User: What is the target, and where does the binder sit?

Advisor: The target is a carrier domain-containing protein from Microcystis, possibly just one domain of it. The binder is a nanobody modelled against a patch of helices and adjoining loops.

User: The target sequence is: MTPQDPYRIKLNDLIREGISDPAIVLTADLHLEEDLGIDSLDKWELLARIEKEFNISLGWESLQKVDTVRSLYDIVSDALNNL

The starting nanobody is: QVQLVESGGGLVQAGDSLRLSCAASGRIDDNYLMAWFRQAPGKEREFVAAIIWGGGYPYYADSVRGRFTISKDNAKNTVNLRMNSLKSEDTAIYYCAAEKDGTFLSVRRPEAYGYWGQGTQVTVSS

Computed backbone of the complex, before any changes:
């Protein structure tokens, strides 16, 4: 994550709302389900919160694509760049 | 146009299981969100469960999670709701709904869906 990507700071805040262990260091290579305990239903809620926070639409294919923290960054970045 | 017809409702005892079906007319592509809502007397229509046709990703209201299962059958062009461990508070008219190209944010809201069935009554006696 770079300083010129302020959406990633907000996105990390949203991801952390879904994590039960506050000691986990959030890095881009972590898997949402296996590493962070964010299951498929939690992913729906997370994507909904992202849509609300950024005022975007992510499309249904996002559930299939979301795997790592990096994949979520890429999905959100793509949606913001297509505005 | 999409037309939806629900079936499988009835009168059952608390603790019983019941399976609802929703037959869709026309082609349902991967971008459709299919859902079940229910309405008890004197209450507003409430979200029960949804499934994205593409990939079959389900989503549930908290009140039914673990008891209800939404699924689809591509060959029959149907969406099904298997309801286990039924309670008297599950008594309602159950509606099938559909919308093409929605948002994750709006999945629970009835106004986000443009296609509706006529409903099927489920009555759970204590």
């Amino acid at each position: 994550m770079t300083p010129q990507d302020p959406y990633r700071i907000k996105l990390n805040d949203l991801i952390r709302e879904g994590i039960s262990d506050p000691a986990i260091v959030l890095t881009a290579d972590l898997h949402l389900e296996e590493d962070l305990g964010i299951d498929s239903l939690d992913k729906w809620e997370l994507l909904a919160r992202i849509e609300k926070e950024f005022n975007i639409s992510l499309g249904w294919e996002s559930l299939q694509k979301v795997d790592t923290v990096r994949s979520l960054y890429d999905i959100v970045s793509d949606a913001l760049n297509n505005l | 146009q999409v037309q939806l017809v629900e079936s499988g409702g009835g009168l059952v005892q608390a603790g019983d299981s019941l399976r609802l079906s929703c037959a869709a007319s026309g082609r349902i592509d991967d971008n459709y969100l299919m859902a079940w809502f229910r309405q008890a007397p004197g209450k507003e229509r409430e979200f029960v469960a949804a499934i994205i046709w593409g990939g079959g990703y389900p989503y549930y209201a908290d009140s039914v999670r673990g008891r209800f299962t939404i699924s689809k059958d591509n060959a029959k062009n149907t969406v099904n709701l298997r309801m286990n461990s039924l309670k008297s508070e599950d008594t309602a008219i159950y509606y099938c709904a559909a919308e093409k190209d929605g948002t994750f944010l709006s999945v629970r809201r009835p106004e986000a869906y443009g296609y509706w069935g006529q409903g099927t009554q489920v009555t759970v006696s204590s």

What meets at the interface?

Advisor: Numbering runs sequentially along each chain, without an antibody scheme. The nanobody's CDR3 lies against the target's Trp44, Leu47, Ala48 and Glu51, while CDR2 reaches Trp44, Glu45, Trp60 and Leu63. CDR1 also meets the target's Trp60, and the framework touches its Leu41. All structures and outcomes here are computed, with effects judged by comparing predicted interfaces rather than by measurement.

User: The first step puts tyrosine in place of Asp101 and methionine in place of Phe104, both in CDR3. What happens?

Advisor: Asp101 only grazes the target's Trp60, while Phe104 nestles among its Trp44, Leu47, Ala48, Glu51, Leu58, Gly59, Trp60 and Leu63. The pair brings a large predicted loss, and the model finds no convincing pose. Flexible methionine may fill that pocket poorly, but either mutation could be responsible.

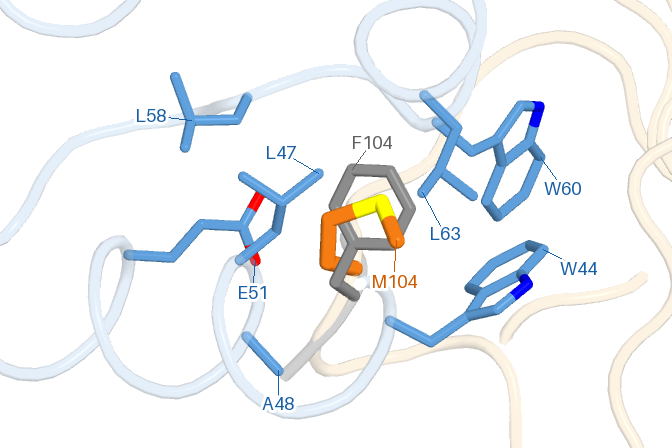
Methionine in place of Phe104, with the old side chain gray, the new one orange and target residues, including Trp44, Leu47 and Trp60, blue. Throughout, dashed lines are the polar contacts of just the one model drawn; only those that persist from model to model count as bonds in the text.

User: What about tyrosine in place of Phe104 alone?

Advisor: Besides filling that pocket, Phe104 hydrogen-bonds through its backbone to the target's Glu51. With tyrosine, predicted binding is improved, and this becomes the current lead. The ring keeps that bond and most of the packing, while the hydroxyl reaches the target's backbone at Gly59, Trp60 and Leu63. Those added hydrogen bonds probably explain the gain.

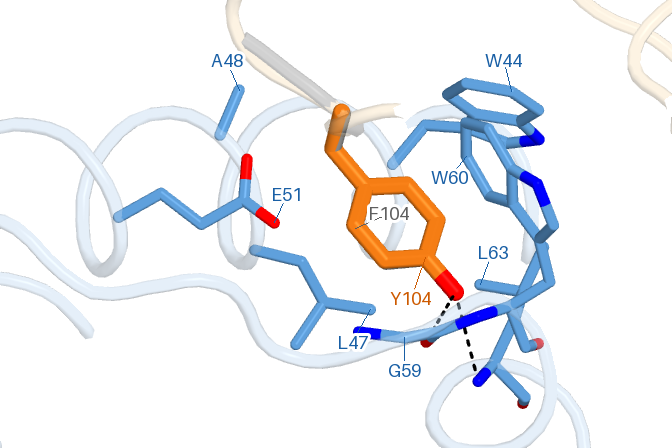
Tyrosine in place of Phe104, beside the target's Trp44, Gly59, Trp60 and Leu63.

User: And lysine in place of Tyr57 in CDR2, with threonine in place of Leu105 in CDR3?

Advisor: Tyr57 rests on the target's Leu63 and Gln64. Leu105 leans on its Lys52 and makes a backbone hydrogen bond to Glu51. This variant is far less likely to bind, by the model. The lysine forms a salt bridge with the target's Glu33 but lies near its Lys43, and the threonine touches only its Ala48. Charge repulsion and the lost Glu51 bond are both plausible causes.

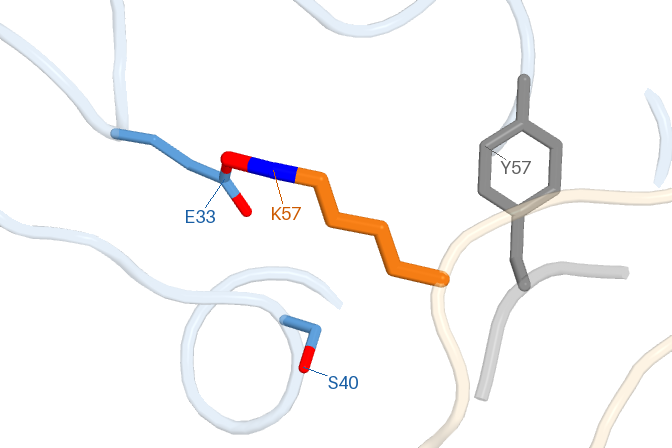
Lysine in place of Tyr57 near the target's Glu33 and Ser40, with the old binder laid onto the new pose.

User: How does phenylalanine in place of Tyr59 fare?

Advisor: This CDR2 tyrosine lies against the target's Trp44 and Glu45 and hydrogen-bonds to the latter. Predicted binding is sharply reduced, with no reliable pose. Only the hydroxyl is removed, which suggests that its bond to the acidic side chain is an anchor.

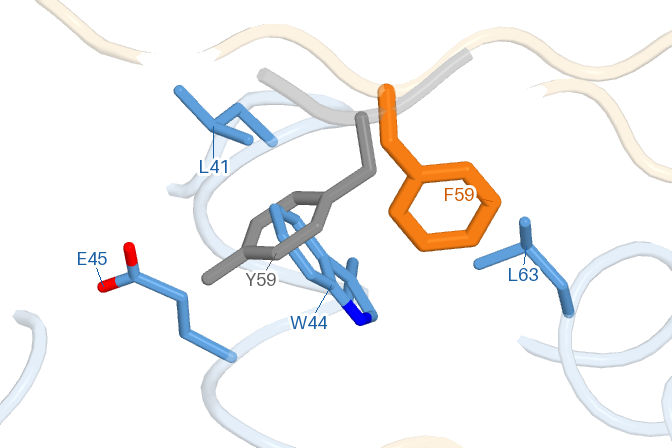
Phenylalanine in place of Tyr59, with the target's Leu41, Trp44, Glu45 and Leu63.

User: What does leucine in place of Asp101 do?

Advisor: The aspartate has just its faint contact with the target's Trp60. The predicted loss is large, and no dependable pose emerges. Contacts don't explain this, though the aspartate may help shape CDR3. It also means the first step's loss cannot simply be blamed on methionine.

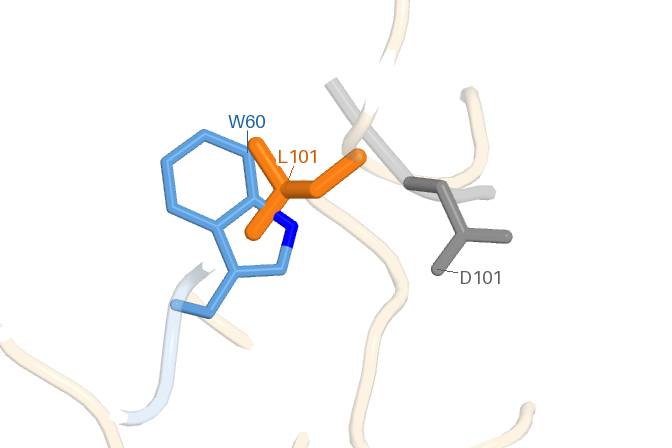
Leucine in place of Asp101 near the target's Trp60, with the variant laid onto the earlier design's pose.

User: And histidine in place of Leu105?

Advisor: The leucine meets the target's Lys52 and bonds through its backbone to Glu51. Predicted binding is essentially unchanged, so the current lead stays. Histidine keeps the backbone bond, adds another hydrogen bond to the target's Glu51 and packs on its Ala48 and Lys52. The new bond may only repay the cost of taking polar groups out of water.

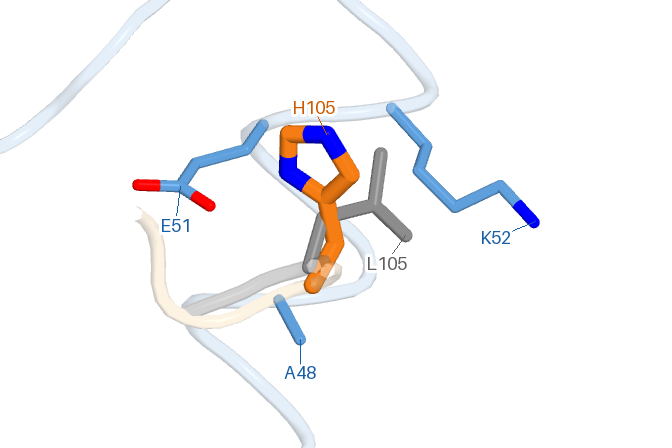
Histidine in place of Leu105, beside the target's Ala48, Glu51 and Lys52.

User: What about tyrosine in place of Val107?

Advisor: This CDR3 valine sits against the target's Trp44. The variant is less likely to bind, by the model. Tyrosine reaches the target's Trp60 as well, but CDR1 rearranges its contacts, the binder's Arg65 leaves the target's Leu41, and its Tyr104 leaves the target's Leu63. The bulkier ring seems to nudge the nanobody out of position.

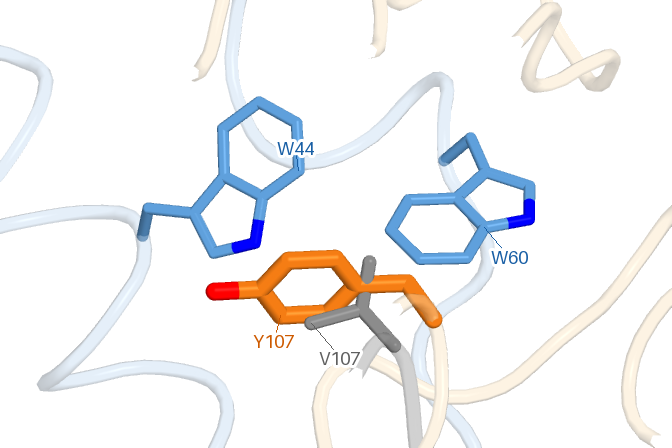
Tyrosine in place of Val107, with the target's Trp44 and Trp60.

User: And tyrosine in place of Ile52?

Advisor: This CDR2 isoleucine touches both target tryptophans, Trp44 and Trp60. Here there is a predicted gain, and the variant becomes the current lead, carrying Tyr52 and Tyr104. The new ring has the same partners, and its broad face may fit them better. Nearby, the binder's Asp30 replaces Leu33 against the target's Trp60, and its Tyr57 shifts from the target's Gln64 to Ser40.

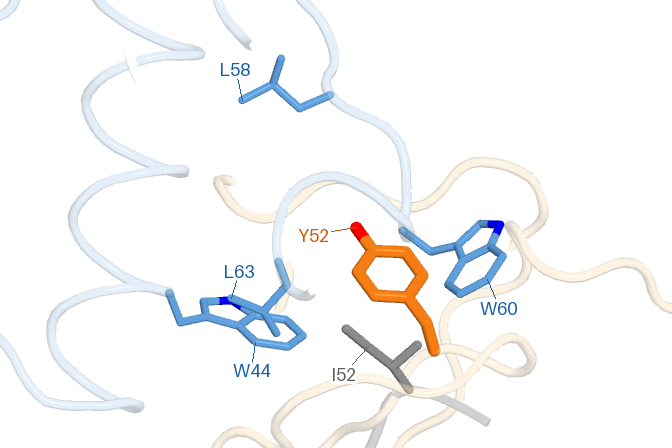
Tyrosine in place of Ile52, among the target's Trp44, Leu58, Trp60 and Leu63.

User: What comes of threonine in place of Tyr59 with isoleucine in place of Leu105?

Advisor: Tyr59 now covers the target's Leu41, Trp44 and Glu45, still bonding to Glu45, while Leu105 spans its Ala48, Glu51 and Lys52. The design is much less likely to bind, by the model, and has no settled pose. Threonine is probably too short to replace the tyrosine, though isoleucine may share the blame.

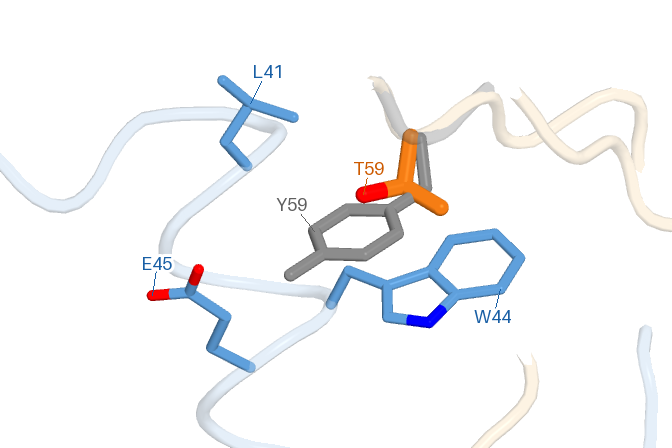
Threonine in place of Tyr59 near the target's Leu41, Trp44 and Glu45, with the variant laid onto the earlier design's pose.

User: How about tyrosine in place of Gly55?

Advisor: This CDR2 glycine just brushes the target's Trp60 and Gln64. A large predicted loss follows, without a trustworthy pose. Glycine permits backbone angles that other residues resist, so tyrosine may distort the turn or simply lack room.

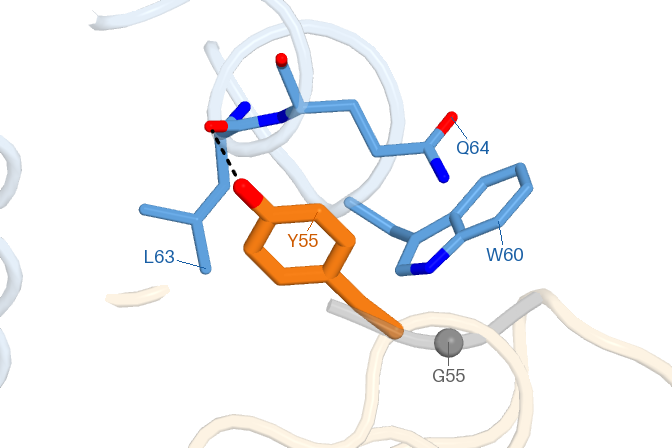
Tyrosine in place of Gly55, with the target's Trp60, Leu63 and Gln64.

User: And leucine in place of Asn31?

Advisor: This CDR1 asparagine packs on the target's Trp60 and hydrogen-bonds to its backbone. Predicted binding is greatly reduced, and the model cannot place the nanobody with confidence. Leucine is similar in size, so this spot may prefer a polar side chain.

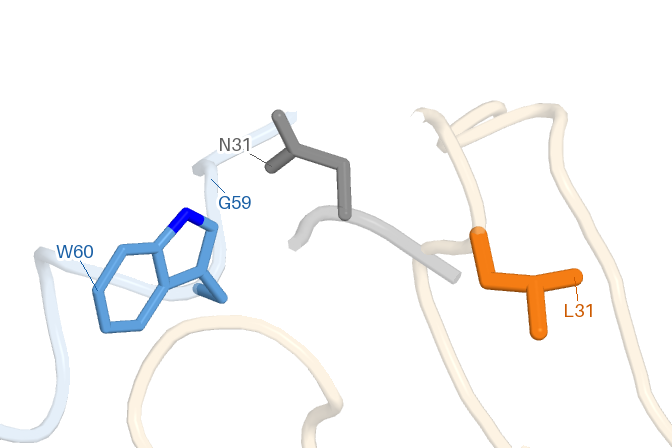
Leucine in place of Asn31 near the target's Gly59 and Trp60, with the variant laid onto the earlier design's pose.

User: What does asparagine in place of Tyr57 do?

Advisor: The tyrosine now lies on the target's Ser40 and Leu63. The variant is about as likely to bind, by the model, and is not kept. Asparagine retains only the Ser40 contact, so the ring appears dispensable.

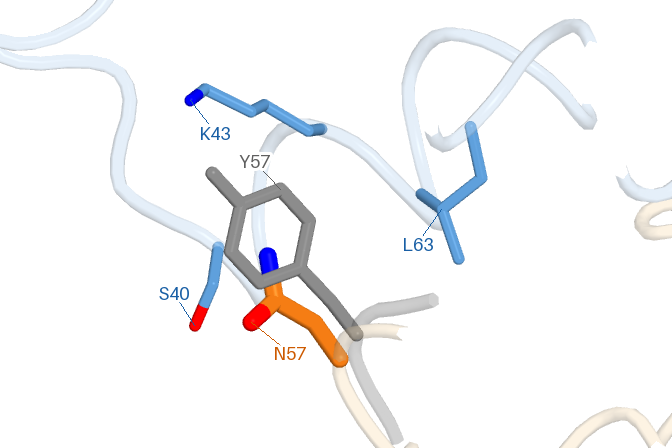
Asparagine in place of Tyr57, with the target's Ser40, Lys43 and Leu63.

User: What about threonine in place of Gly54 with glutamine in place of Tyr104?

Advisor: Gly54, in CDR2, skims the target's Trp60 and Gln64. Tyr104 fills the pocket and bonds to the target's backbone at Gly59 and Leu63. Together the mutations cause a heavy predicted loss, leaving no credible pose. Polar glutamine may suit the largely hydrophobic pocket badly, and threonine may strain the turn, but their effects can't be separated.

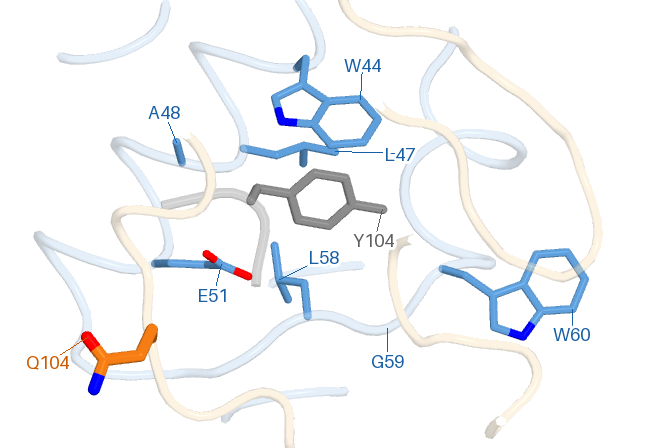
Glutamine in place of Tyr104 near the target's Trp44, Leu47 and Leu58, with the variant laid onto the earlier design's pose.

User: And arginine in place of Asn31 with phenylalanine in place of Tyr104?

Advisor: Both old side chains hydrogen-bond to the target's backbone, Asn31 at Trp60 and Tyr104 at Gly59 and Leu63. Predicted binding is improved, making this the current lead, with Arg31, Tyr52 and the original Phe104. Arginine hardly contacts the target's Trp60, and phenylalanine keeps the pocket packing without the hydroxyl's bonds. The binder's Tyr52 gains the target's Gly59 and Leu63, and its Tyr57 gains the target's Lys43. Closer CDR2 packing may outweigh the lost bonds, but neither mutation can be credited alone.

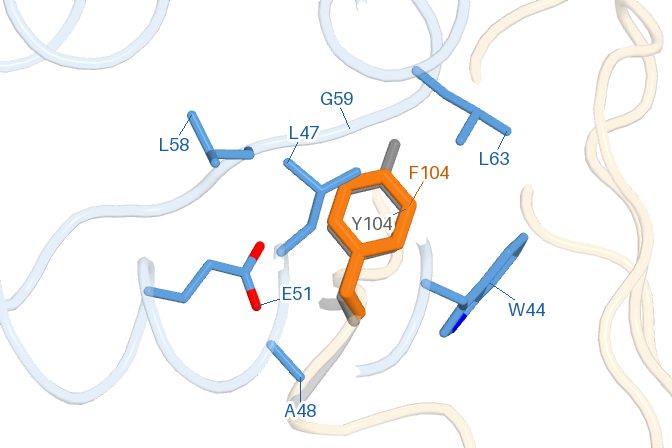
Phenylalanine in place of Tyr104, among the target's Trp44, Leu47, Gly59 and Leu63.

User: How does valine in place of Glu99 fare?

Advisor: This CDR3 glutamate has no lasting contact with the target. The model shows neither gain nor loss to speak of, and the current lead stands. Valine makes no steady contact either, which probably explains the indifference.

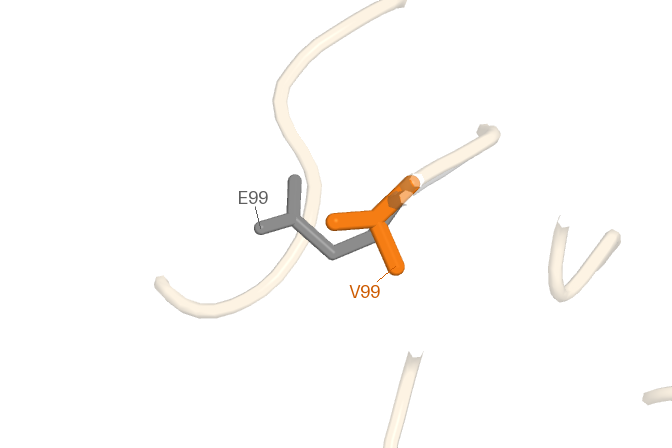
Valine in place of Glu99, with no target residue close enough to be drawn.

User: What about phenylalanine in place of Tyr57 with aspartate in place of Gly114?

Advisor: Tyr57 packs on the target's Ser40, Lys43 and Leu63 and hydrogen-bonds to Lys43, while Gly114, in CDR3, has no steady partner. Predicted binding is about the same, so neither mutation is kept. Phenylalanine loses the bond but adds the target's Trp44, and the binder's Arg31 settles against the target's Trp60 and Glu61. The aspartate stays out of contact. Extra packing may offset the missing bond.

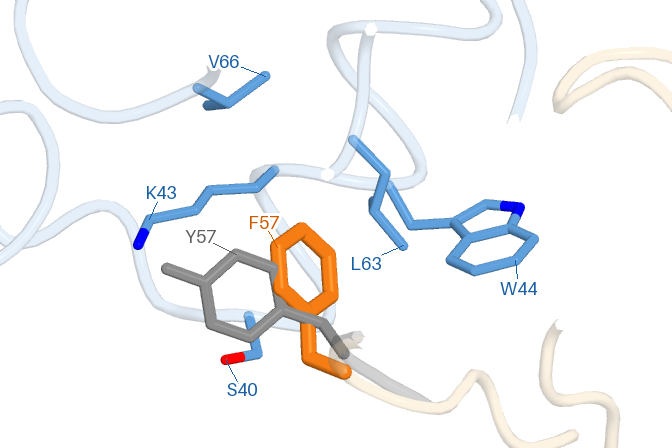
Phenylalanine in place of Tyr57, with the target's Ser40, Lys43, Trp44 and Leu63.

User: And phenylalanine in place of Tyr52 with histidine in place of Thr103?

Advisor: Tyr52 contacts the target's Trp44, Gly59, Trp60 and Leu63, and Thr103, in CDR3, rests on its Ser57. The predicted loss is large. Histidine gains a hydrogen bond to that serine, but phenylalanine loses the target's Gly59, and the binder's Gly54 and Gly55 lose their backbone bonds to the target's Trp60. The tyrosine hydroxyl may help seat CDR2, although histidine could also cause the shift.

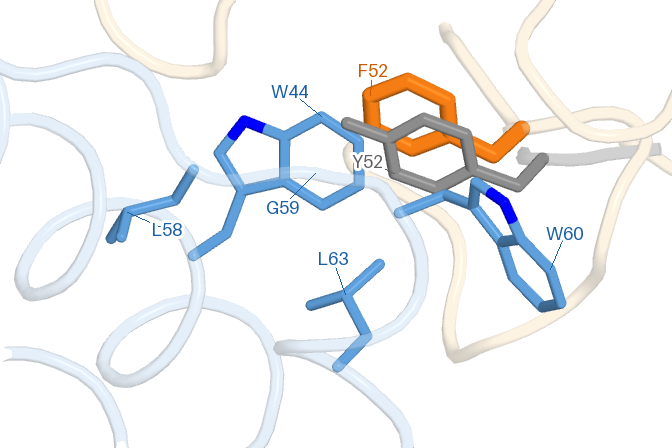
Phenylalanine in place of Tyr52, among the target's Trp44, Gly59, Trp60 and Leu63.

User: What about glutamate in place of Tyr52 with phenylalanine in place of Tyr57?

Advisor: Tyr52 lies against the target's two tryptophans, and Tyr57 against its Ser40, Lys43 and Leu63. This pair is far less likely to bind, by the model. Glutamate hydrogen-bonds to the target's Gln64, phenylalanine slides toward that same residue, and both binder glycines again lose their bonds to the target's Trp60. Since Phe57 is tolerated in another pairing, a charge in hydrophobic surroundings is the likelier cause.

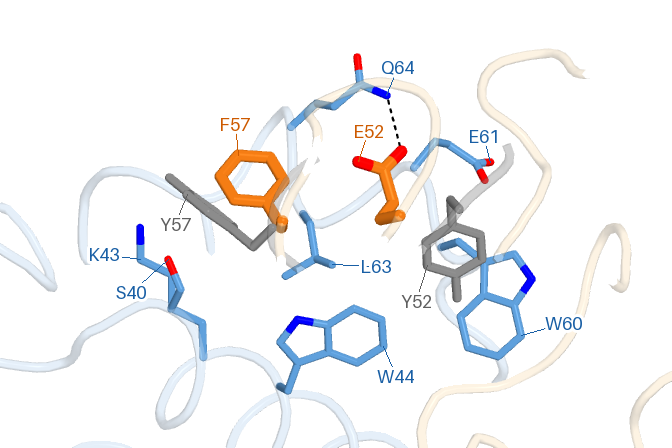
Glutamate in place of Tyr52 and phenylalanine in place of Tyr57, with target residues including Lys43, Trp44, Trp60 and Gln64.

User: Which design comes out best?

Advisor: The current lead, with arginine in place of Asn31 and tyrosine in place of Ile52. It is far more likely to bind than the start, by the model, and its interface is predicted with confidence.

Its sequence is: QVQLVESGGGLVQAGDSLRLSCAASGRIDDRYLMAWFRQAPGKEREFVAAIYWGGGYPYYADSVRGRFTISKDNAKNTVNLRMNSLKSEDTAIYYCAAEKDGTFLSVRRPEAYGYWGQGTQVTVSS

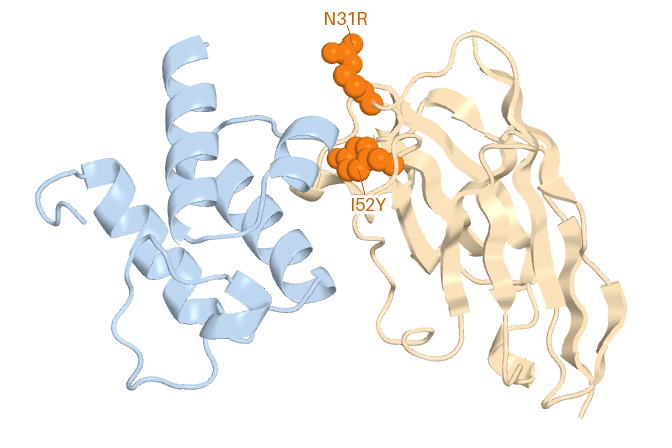
The whole final complex, with the target pale blue, the binder pale orange and side chains that differ from the start as orange spheres.

User: So what does this target want from a binder?

Advisor: The predictions favor three aromatic anchors. Binder position 104 takes phenylalanine or tyrosine in the pocket lined by the target's Trp44, Leu47, Leu58 and Leu63. Position 52 does best with tyrosine against the target's tryptophans, and position 59 needs tyrosine, whose hydroxyl reaches the target's Glu45.

Around these, they favor keeping the binder's Asp101, a compact residue at 107, a polar one at 31, and Gly54 and Gly55, whose backbones bond to the target's Trp60. Binder positions 57, 99 and 114 allow some change, and 105 accepts leucine or histidine, both preserving the backbone bond to the target's Glu51.

Avoid bulk in the CDR2 turn and, more tentatively, a charge at binder position 52 or a positive one near the target's Lys43. An added hydrogen bond is no guarantee of a predicted gain, especially when the anchors shift.